The target was a tetratricopeptide repeat-containing protein from Gammaproteobacteria.

Target sequence: MDLQDFNGDGLYFDEPQSAALDRLLAAAAEQYAEGGAEPPLLAAQALAPDNLSVLVGLYRFYYYQHRYQDALHIALRVMAVVGPRLGLPADWRHIDQDALVMAAARGIGLLRFHLLALKGAGYLCLRLGRFEQGKAMLVKVVELDTDNRLGARLLLDVLAANNAEIVTFPIAATAETRP

Starting binder sequence: NRYLVESIRSQLEEFEEEFGDDPEFRRLRDEVEEILEREDGDTIEAIWEALDIIHEIYLFFLFEF

This is the structural model for those sequences.
Amino acid sequence: MDLQDFNGDGLYFDEPQSAALDRLLAAAAEQYAEGGAEPPLLAAQALAPDNLSVLVGLYRFYYYQHRYQDALHIALRVMAVVGPRLGLPADWRHIDQDALVMAAARGIGLLRFHLLALKGAGYLCLRLGRFEQGKAMLVKVVELDTDNRLGARLLLDVLAANNAEIVTFPIAATAETRP
Amino acid sequence: NRYLVESIRSQLEEFEEEFGDDPEFRRLRDEVEEILEREDGDTIEAIWEALDIIHEIYLFFLFEF
Repeated sequence: MDLQDFNGDGLYFDEPQSAALDRLLAAAAEQYAEGGAEPPLLAAQALAPDNLSVLVGLYRFYYYQHRYQDALHIALRVMAVVGPRLGLPADWRHIDQDALVMAAARGIGLLRFHLLALKGAGYLCLRLGRFEQGKAMLVKVVELDTDNRLGARLLLDVLAANNAEIVTFPIAATAETRP
Repeated sequence: NRYLVESIRSQLEEFEEEFGDDPEFRRLRDEVEEILEREDGDTIEAIWEALDIIHEIYLFFLFEF
């Protein structure tokens, strides 16, 4: 998948795209499969810190490199960029149905993107051994995504089964498993 | 853990309704099925491997709307 191919028309990006940014994203796409995409992605982020295409590229790169803490930071950054555009509270714990309805009126596509980022953050917390934080995020997604279109309910079901077999995961940040 | 395997397959069926003709989806689906068909395919370890690929499907097909 080419990083340039997921630039859509219009409503997903409020920030300008420059020729310099486009060249950096193209360079990242060319180096992606060999693991060399980080330098051009970081340069792109320095140029446009809140650009959503750049953030998605970083998330995917970190995810495929198994750098889950870095991917988690990017997911949280996506929420911080998108949330204010939707009028959502800064703390995801405070998103309720009224906030969701208002956000949907502002942009249903960006709202789904925000909820997908919250689900991703919850998932990454689980992979990092932060089970209580991850569970809380996923429970919030299930409450807001009543049709389960993001599939967070499955992750909660696996977490429930996981209580019997927790020690078998590779965990990158073990210090975070102590409550 | 057989219920979790069935839930994963149900999720793949839902994806197939929207993305079934996409070659990248079919590759990822086949990777999930290969994991679940292993002798240890109903263990928690195998289920998390499959969920890593399910997460990848969400990244490719639902991040770009």

All structures and binding effects described here were inferred by computation, not observed in experiments.

The first mutant of the binder had glycine in place of Ile44, glutamine in place of Leu51, glutamate in place of Asp52 and aspartate in place of Glu64. On the target, Ile44 had touched Ala161 and Asn162; Leu51, a patch of Leu154, Leu155 and Val158; and Asp52, Tyr63, Tyr123 and Arg127. Glu64 was peripheral. The modelled interface deteriorated sharply, so the starting design remained the reference. No reliable pose emerged, perhaps because two hydrophobic anchors were removed together.

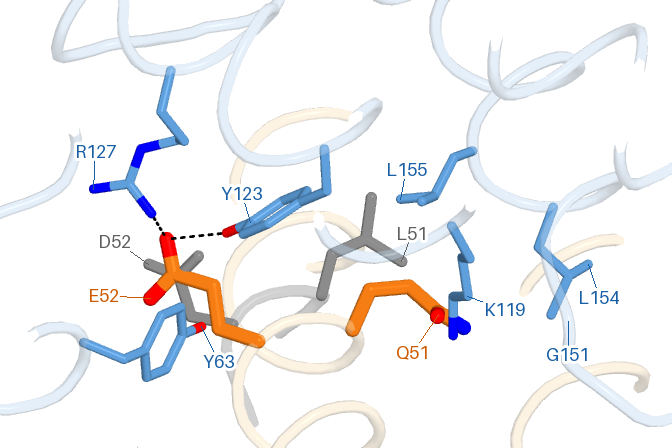
Glu52 and Gln51 near target Tyr123, Arg127 and Leu155, with old side chains gray, new ones orange and target residues blue. Throughout, dashed lines are the polar contacts of just the one model drawn; the text counts only contacts that most of the models share.

Next came leucine in place of Ile8, which had contacted target Leu154, and glutamate in place of Leu59, which had rested against target Tyr59 and Tyr63. This mutant was expected to be a weaker binder. Leu8 kept its contact, but Glu59 lost Tyr63, suggesting that a carboxylate suited this aromatic surface poorly.

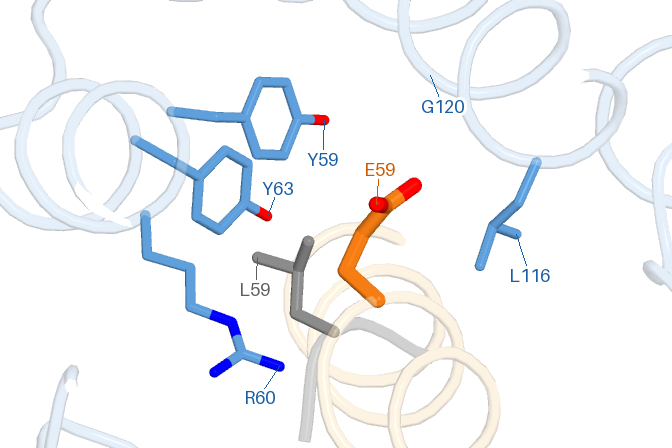
Glutamate in place of Leu59, near target Tyr59, Arg60 and Tyr63.

Aspartate in place of Ile47, a neighbor of target Val158, was paired with isoleucine in place of the peripheral Glu64. Together they were predicted to destabilize the complex. Ile64 found no lasting partner, while Asp47 still met Val158, probably paying to shed water beside a nonpolar group.

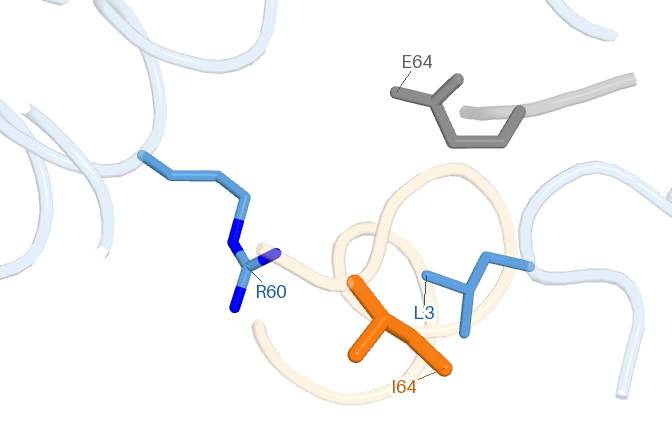
Isoleucine in place of Glu64 near target Leu3 and Arg60, with the old binder superimposed on the new pose.

Tyrosine in place of His55 came with methionine in place of Glu64. The histidine had hydrogen-bonded to target Tyr59 and lain against Tyr63 and Tyr123. The modelled interface deteriorated. Met64 made no stable contact. Tyr55 kept the histidine's partners and added Gly120 and Leu124, but the binder's Tyr58 lost its hold on target Leu150 and Gly151, possibly displaced by the larger ring.

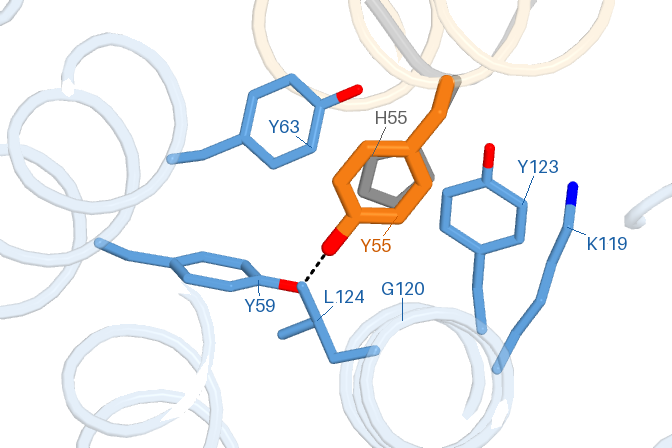
Tyrosine in place of His55, among target Tyr59, Tyr63, Gly120 and Tyr123.

Another mutant combined lysine in place of Ile44, phenylalanine in place of Leu51, histidine in place of Glu64 and leucine in place of Phe65. Ile44 and Leu51 had covered the target surface around Ala161 and Val158, and Phe65 had touched Tyr12, Gly109, Arg112 and Phe113. A much weaker binder was expected. With no dependable pose, the cause was unclear, though a bulky ring at 51 may have fitted badly.

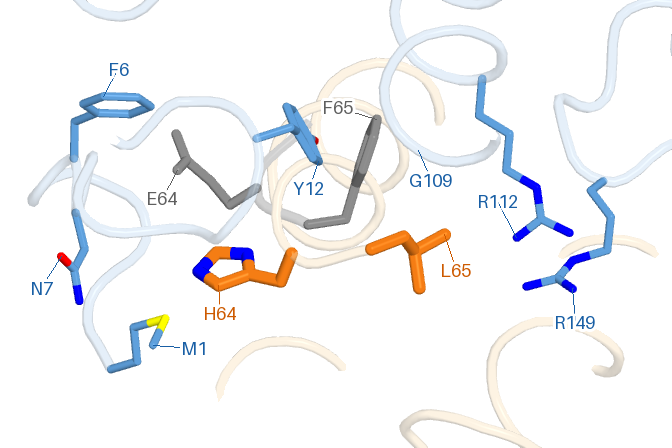
Leucine in place of Phe65 and histidine in place of Glu64, near target Phe6, Tyr12 and Arg112.

Serine in place of Asp42 was then combined with methionine in place of Ile44, lysine in place of Glu56 and arginine in place of Phe65. Asp42 had lacked a regular partner and Glu56 had touched target Tyr64; Ile44 and Phe65 held their original contacts. The changes were predicted to stabilize the complex greatly, and this mutant became the reference. Met44 extended to target Glu165, and Lys56 lay against both Tyr63 and Tyr64. These long, flexible side chains may have followed the surface better, although neither was tested alone. Ser42 stayed free, and Arg65 gave up most of the phenylalanine's contacts.

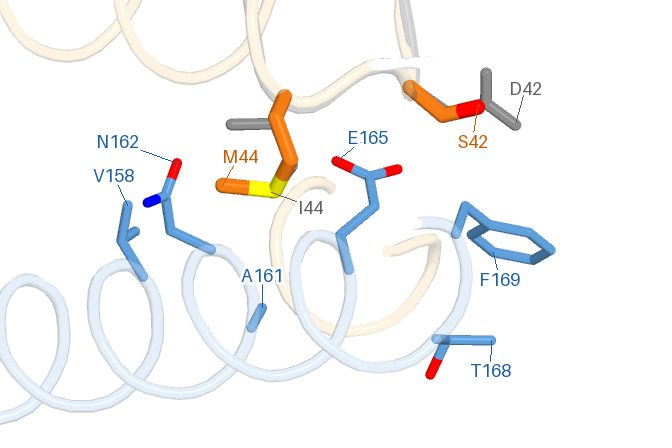
Methionine in place of Ile44 and serine in place of Asp42, with target Ala161, Asn162 and Glu165.

The following mutant had asparagine in place of Lys56, phenylalanine in place of Leu59, arginine in place of Leu62 and lysine in place of Arg65. Lys56 had touched target Tyr63 and Tyr64, and Leu59 had touched Tyr59, Arg60 and Tyr63; the other two made only glancing contacts. The modelled interface deteriorated badly. Although Asn56 gained a hydrogen bond to Tyr64, Phe59 lost Arg60 and Tyr63 and met Leu116 instead. Shape thus seemed to matter at 59, and Arg62 may have been unwelcome near target Arg149.

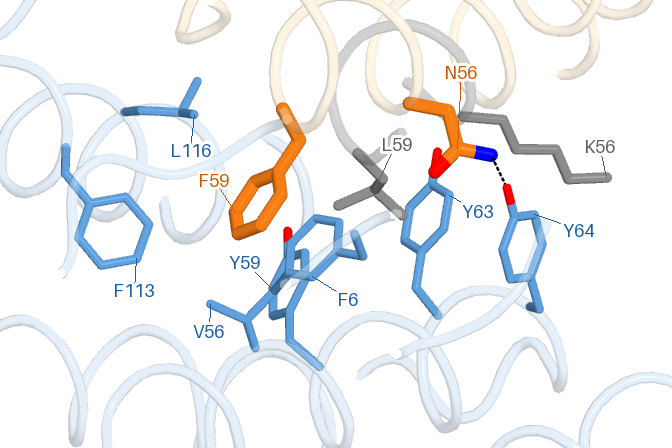
Phenylalanine in place of Leu59 and asparagine in place of Lys56, with target Tyr59, Tyr63, Tyr64 and Leu116.

Glycine in place of Ser7, aspartate in place of Glu18 and glutamate in place of Leu62 altered residues that had only brushed target Leu154, Arg149 and Leu116, respectively. The mutant was expected to be a stronger binder and became the reference. Gly7 and Asp18 added no contacts, whereas Glu62 packed against Leu116 and formed a salt bridge with Arg112. Complementing this basic region was the likeliest source of the gain.

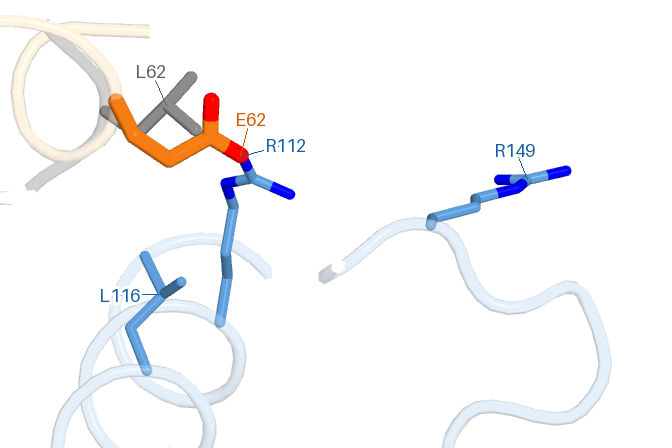
Glutamate in place of Leu62, beside target Arg112, Leu116 and Arg149.

Leucine in place of Tyr3, methionine in place of Leu51, isoleucine in place of Phe60 and threonine in place of Glu64 followed. Tyr3 and Glu64 had been marginal, Leu51 had touched target Tyr123, Leu155 and Val158, and Phe60 had covered Arg60 and Tyr64. The set was predicted to destabilize the complex. Met51 stayed on the hydrophobic patch but lost a backbone hydrogen bond to Tyr123, and Ile60 scarcely reached its partners. Either loss could have contributed.

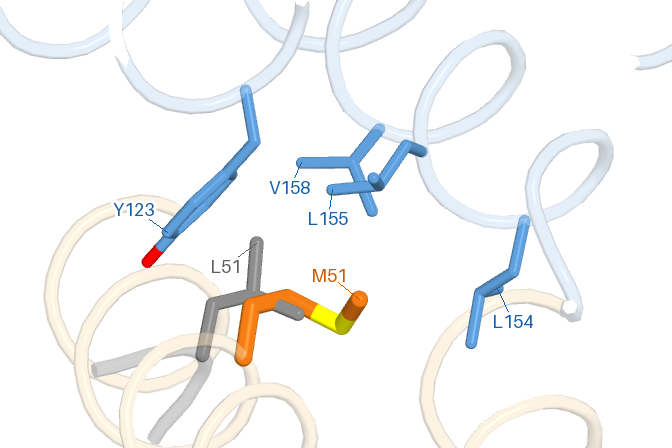
Methionine in place of Leu51, against target Tyr123, Leu154, Leu155 and Val158.

Valine in place of Leu4, which had lain on target Asp157 and Val158, accompanied glutamate in place of His55, a partner of target Tyr59, Tyr63 and Tyr123. The modelled interface was about as good as before, and the reference was kept. Val4 preserved both contacts. Glu55 lost Tyr59 and Tyr63 but formed a salt bridge with Lys119, apparently an even exchange.

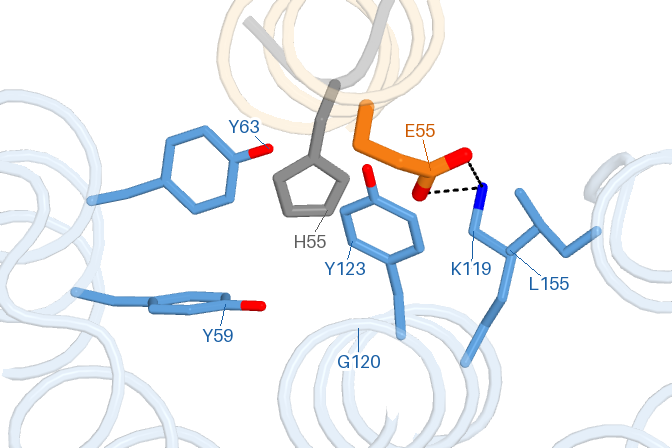
Glutamate in place of His55, near target Tyr59, Lys119 and Tyr123.

Next were alanine in place of Leu4, leucine in place of Met44 and leucine in place of Glu62. The old residues had engaged target Asp157 and Val158; Ala161, Asn162 and Glu165; and Arg112 and Leu116, respectively. This mutant was expected to bind far more weakly. Ala4 hardly reached the target, Leu44 lost Ala161, and Leu62 had no partner. The binder's Trp48 also lost its hydrogen bond to target Asn162, so several losses probably added up.

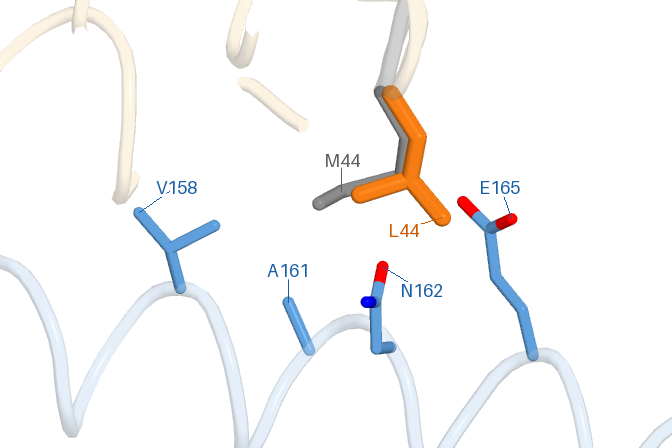
Leucine in place of Met44, near target Ala161, Asn162 and Glu165.

Arginine in place of Gln11, which had grazed target Gly151, was tried with aspartate in place of Phe60, which had covered target Arg60 and Tyr64. The modelled interface improved, making this mutant the reference. Asp60 formed a salt bridge with Arg60 and a hydrogen bond with Tyr64, while Arg11 bonded to the backbone of Leu150. These polar links plausibly outweighed the lost ring and the repulsion between Arg11 and target Lys119.

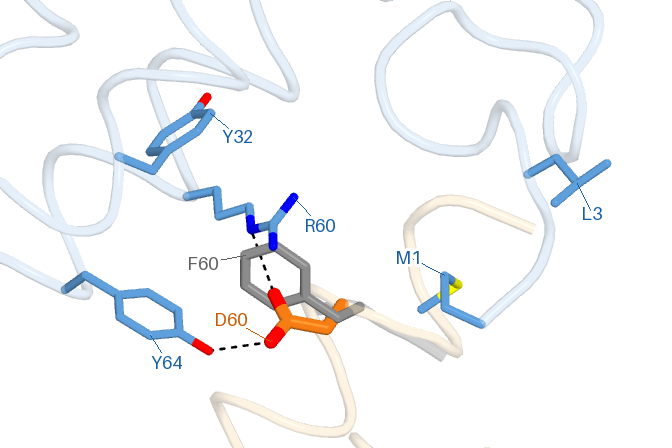
Aspartate in place of Phe60, beside target Arg60 and Tyr64.

Glutamine in place of Ile8, serine in place of Phe61 and leucine in place of Arg65 came together. Ile8 had touched target Leu154, Phe61 had no consistent target contact, and Arg65 had sat near target Arg112. The changes were predicted to destabilize the complex severely. No trustworthy pose was available to explain this, but polar residues at 8 and 61 may have undermined the binder's own packing.

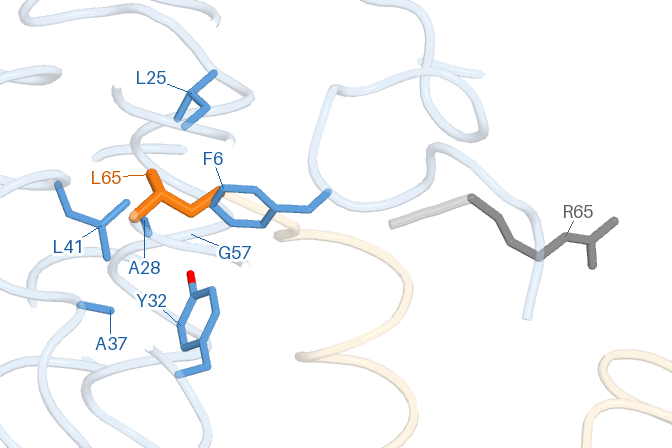
Leucine in place of Arg65 with target Phe6, Tyr32 and Gly57, the mutant superimposed on the earlier design's pose.

A further mutant had alanine in place of Asp22, asparagine in place of Leu59, proline in place of Asp60 and methionine in place of Arg65. Leu59 had touched target Tyr59 and Tyr63, Asp60 had bonded to Arg60 and Tyr64, Arg65 had neighbored Arg112, and Asp22 had been free. A far weaker binder was expected. The pose shifted, Asn59 lost Tyr63, and Pro60 made neither of the aspartate's bonds. Proline, lacking an amide hydrogen, probably also disturbed the helix.

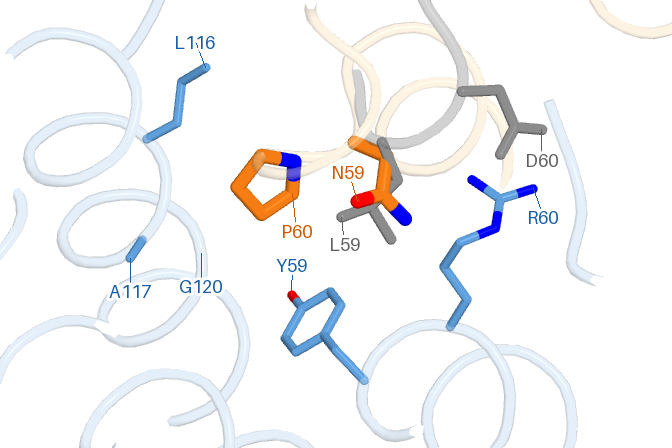
Proline in place of Asp60 and asparagine in place of Leu59 near target Tyr59, Arg60 and Leu116, with the old binder superimposed on the new pose.

Tyrosine in place of Trp48 was combined with tyrosine in place of His55 and lysine in place of Glu64. On the target, Trp48 had spanned Leu126, Arg127, Val158 and Asn162, His55 had met Tyr59, Tyr63 and Tyr123, and Glu64 had touched Val56. The modelled interface deteriorated markedly. Tyr48 kept Val158 and Asn162 but traded Leu126 and Arg127 for Phe169 and Pro170, suggesting that the smaller ring could not span the same site. The binder's Tyr58 again lost contacts, and a salt bridge from Lys64 to target Asp5 did not compensate.

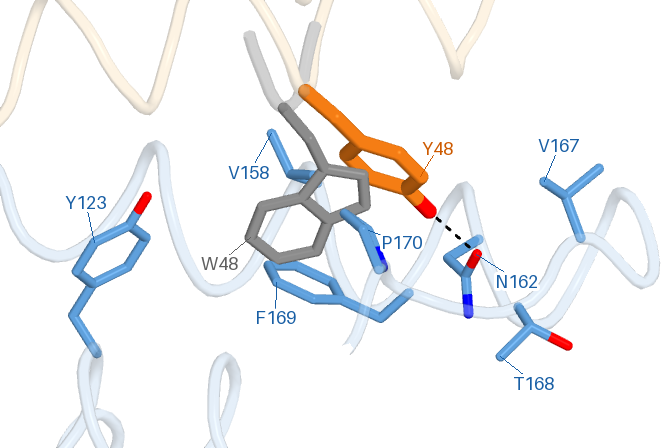
Tyrosine in place of Trp48, near target Val158, Asn162, Phe169 and Pro170.

Serine in place of the uncontacted Asp22 was paired with alanine in place of Glu64, a neighbor of target Val56. Predicted stability was essentially unchanged, and the reference stood. Ser22 stayed free and Ala64 only grazed Val56, so neither original side chain seemed important.

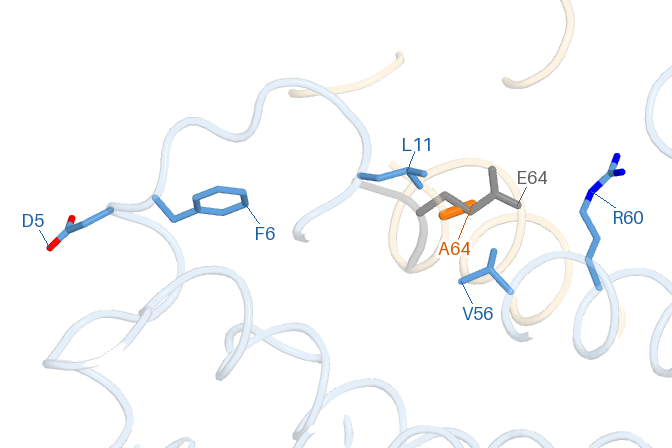
Alanine in place of Glu64, near target Phe6, Val56 and Arg60.

The best design carried Gly7, Arg11, Asp18, Ser42, Met44, Lys56, Asp60, Glu62 and Arg65, and was predicted to bind far more strongly than the starting design.

Final binder sequence: NRYLVEGIRSRLEEFEEDFGDDPEFRRLRDEVEEILEREDGSTMEAIWEALDIIHKIYLDFEFER

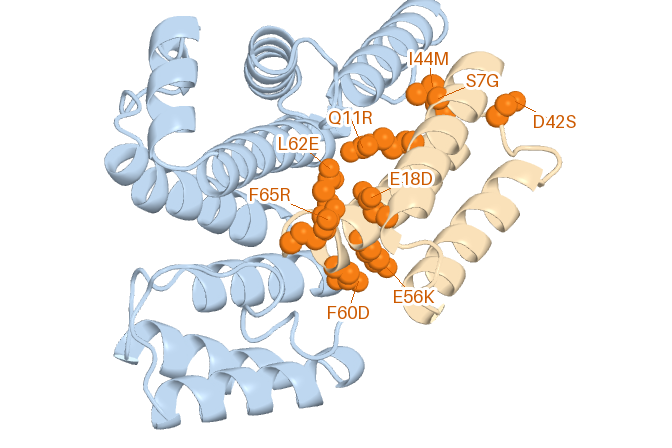
The final complex, with the target pale blue, the binder pale orange and side chains that differ from the start as orange spheres.

Overall, the predictions favored an interface carried by the binder's third helix, though combined changes left individual contributions uncertain. Nonpolar side chains at 4, 8, 47 and 51 covered target Leu154, Leu155 and Val158, with Met44 and the broad ring of Trp48 alongside. Asp52, His55, Lys56 and Leu59 met the target's tyrosines, while Tyr58 and Phe63 packed around its Leu116. Acidic residues at 60 and 62 suited the target's Arg60 and its Arg112–Lys119 region, and Arg11 supplied a hydrogen bond to its backbone. Valine at 4, glutamate at 55, serine at 22 and alanine at 64 appeared tolerable. The predictions argued against polar residues at 8, 47 or 51, replacing Trp48, Leu51 or Leu59, tyrosine at 55, and proline within this helix.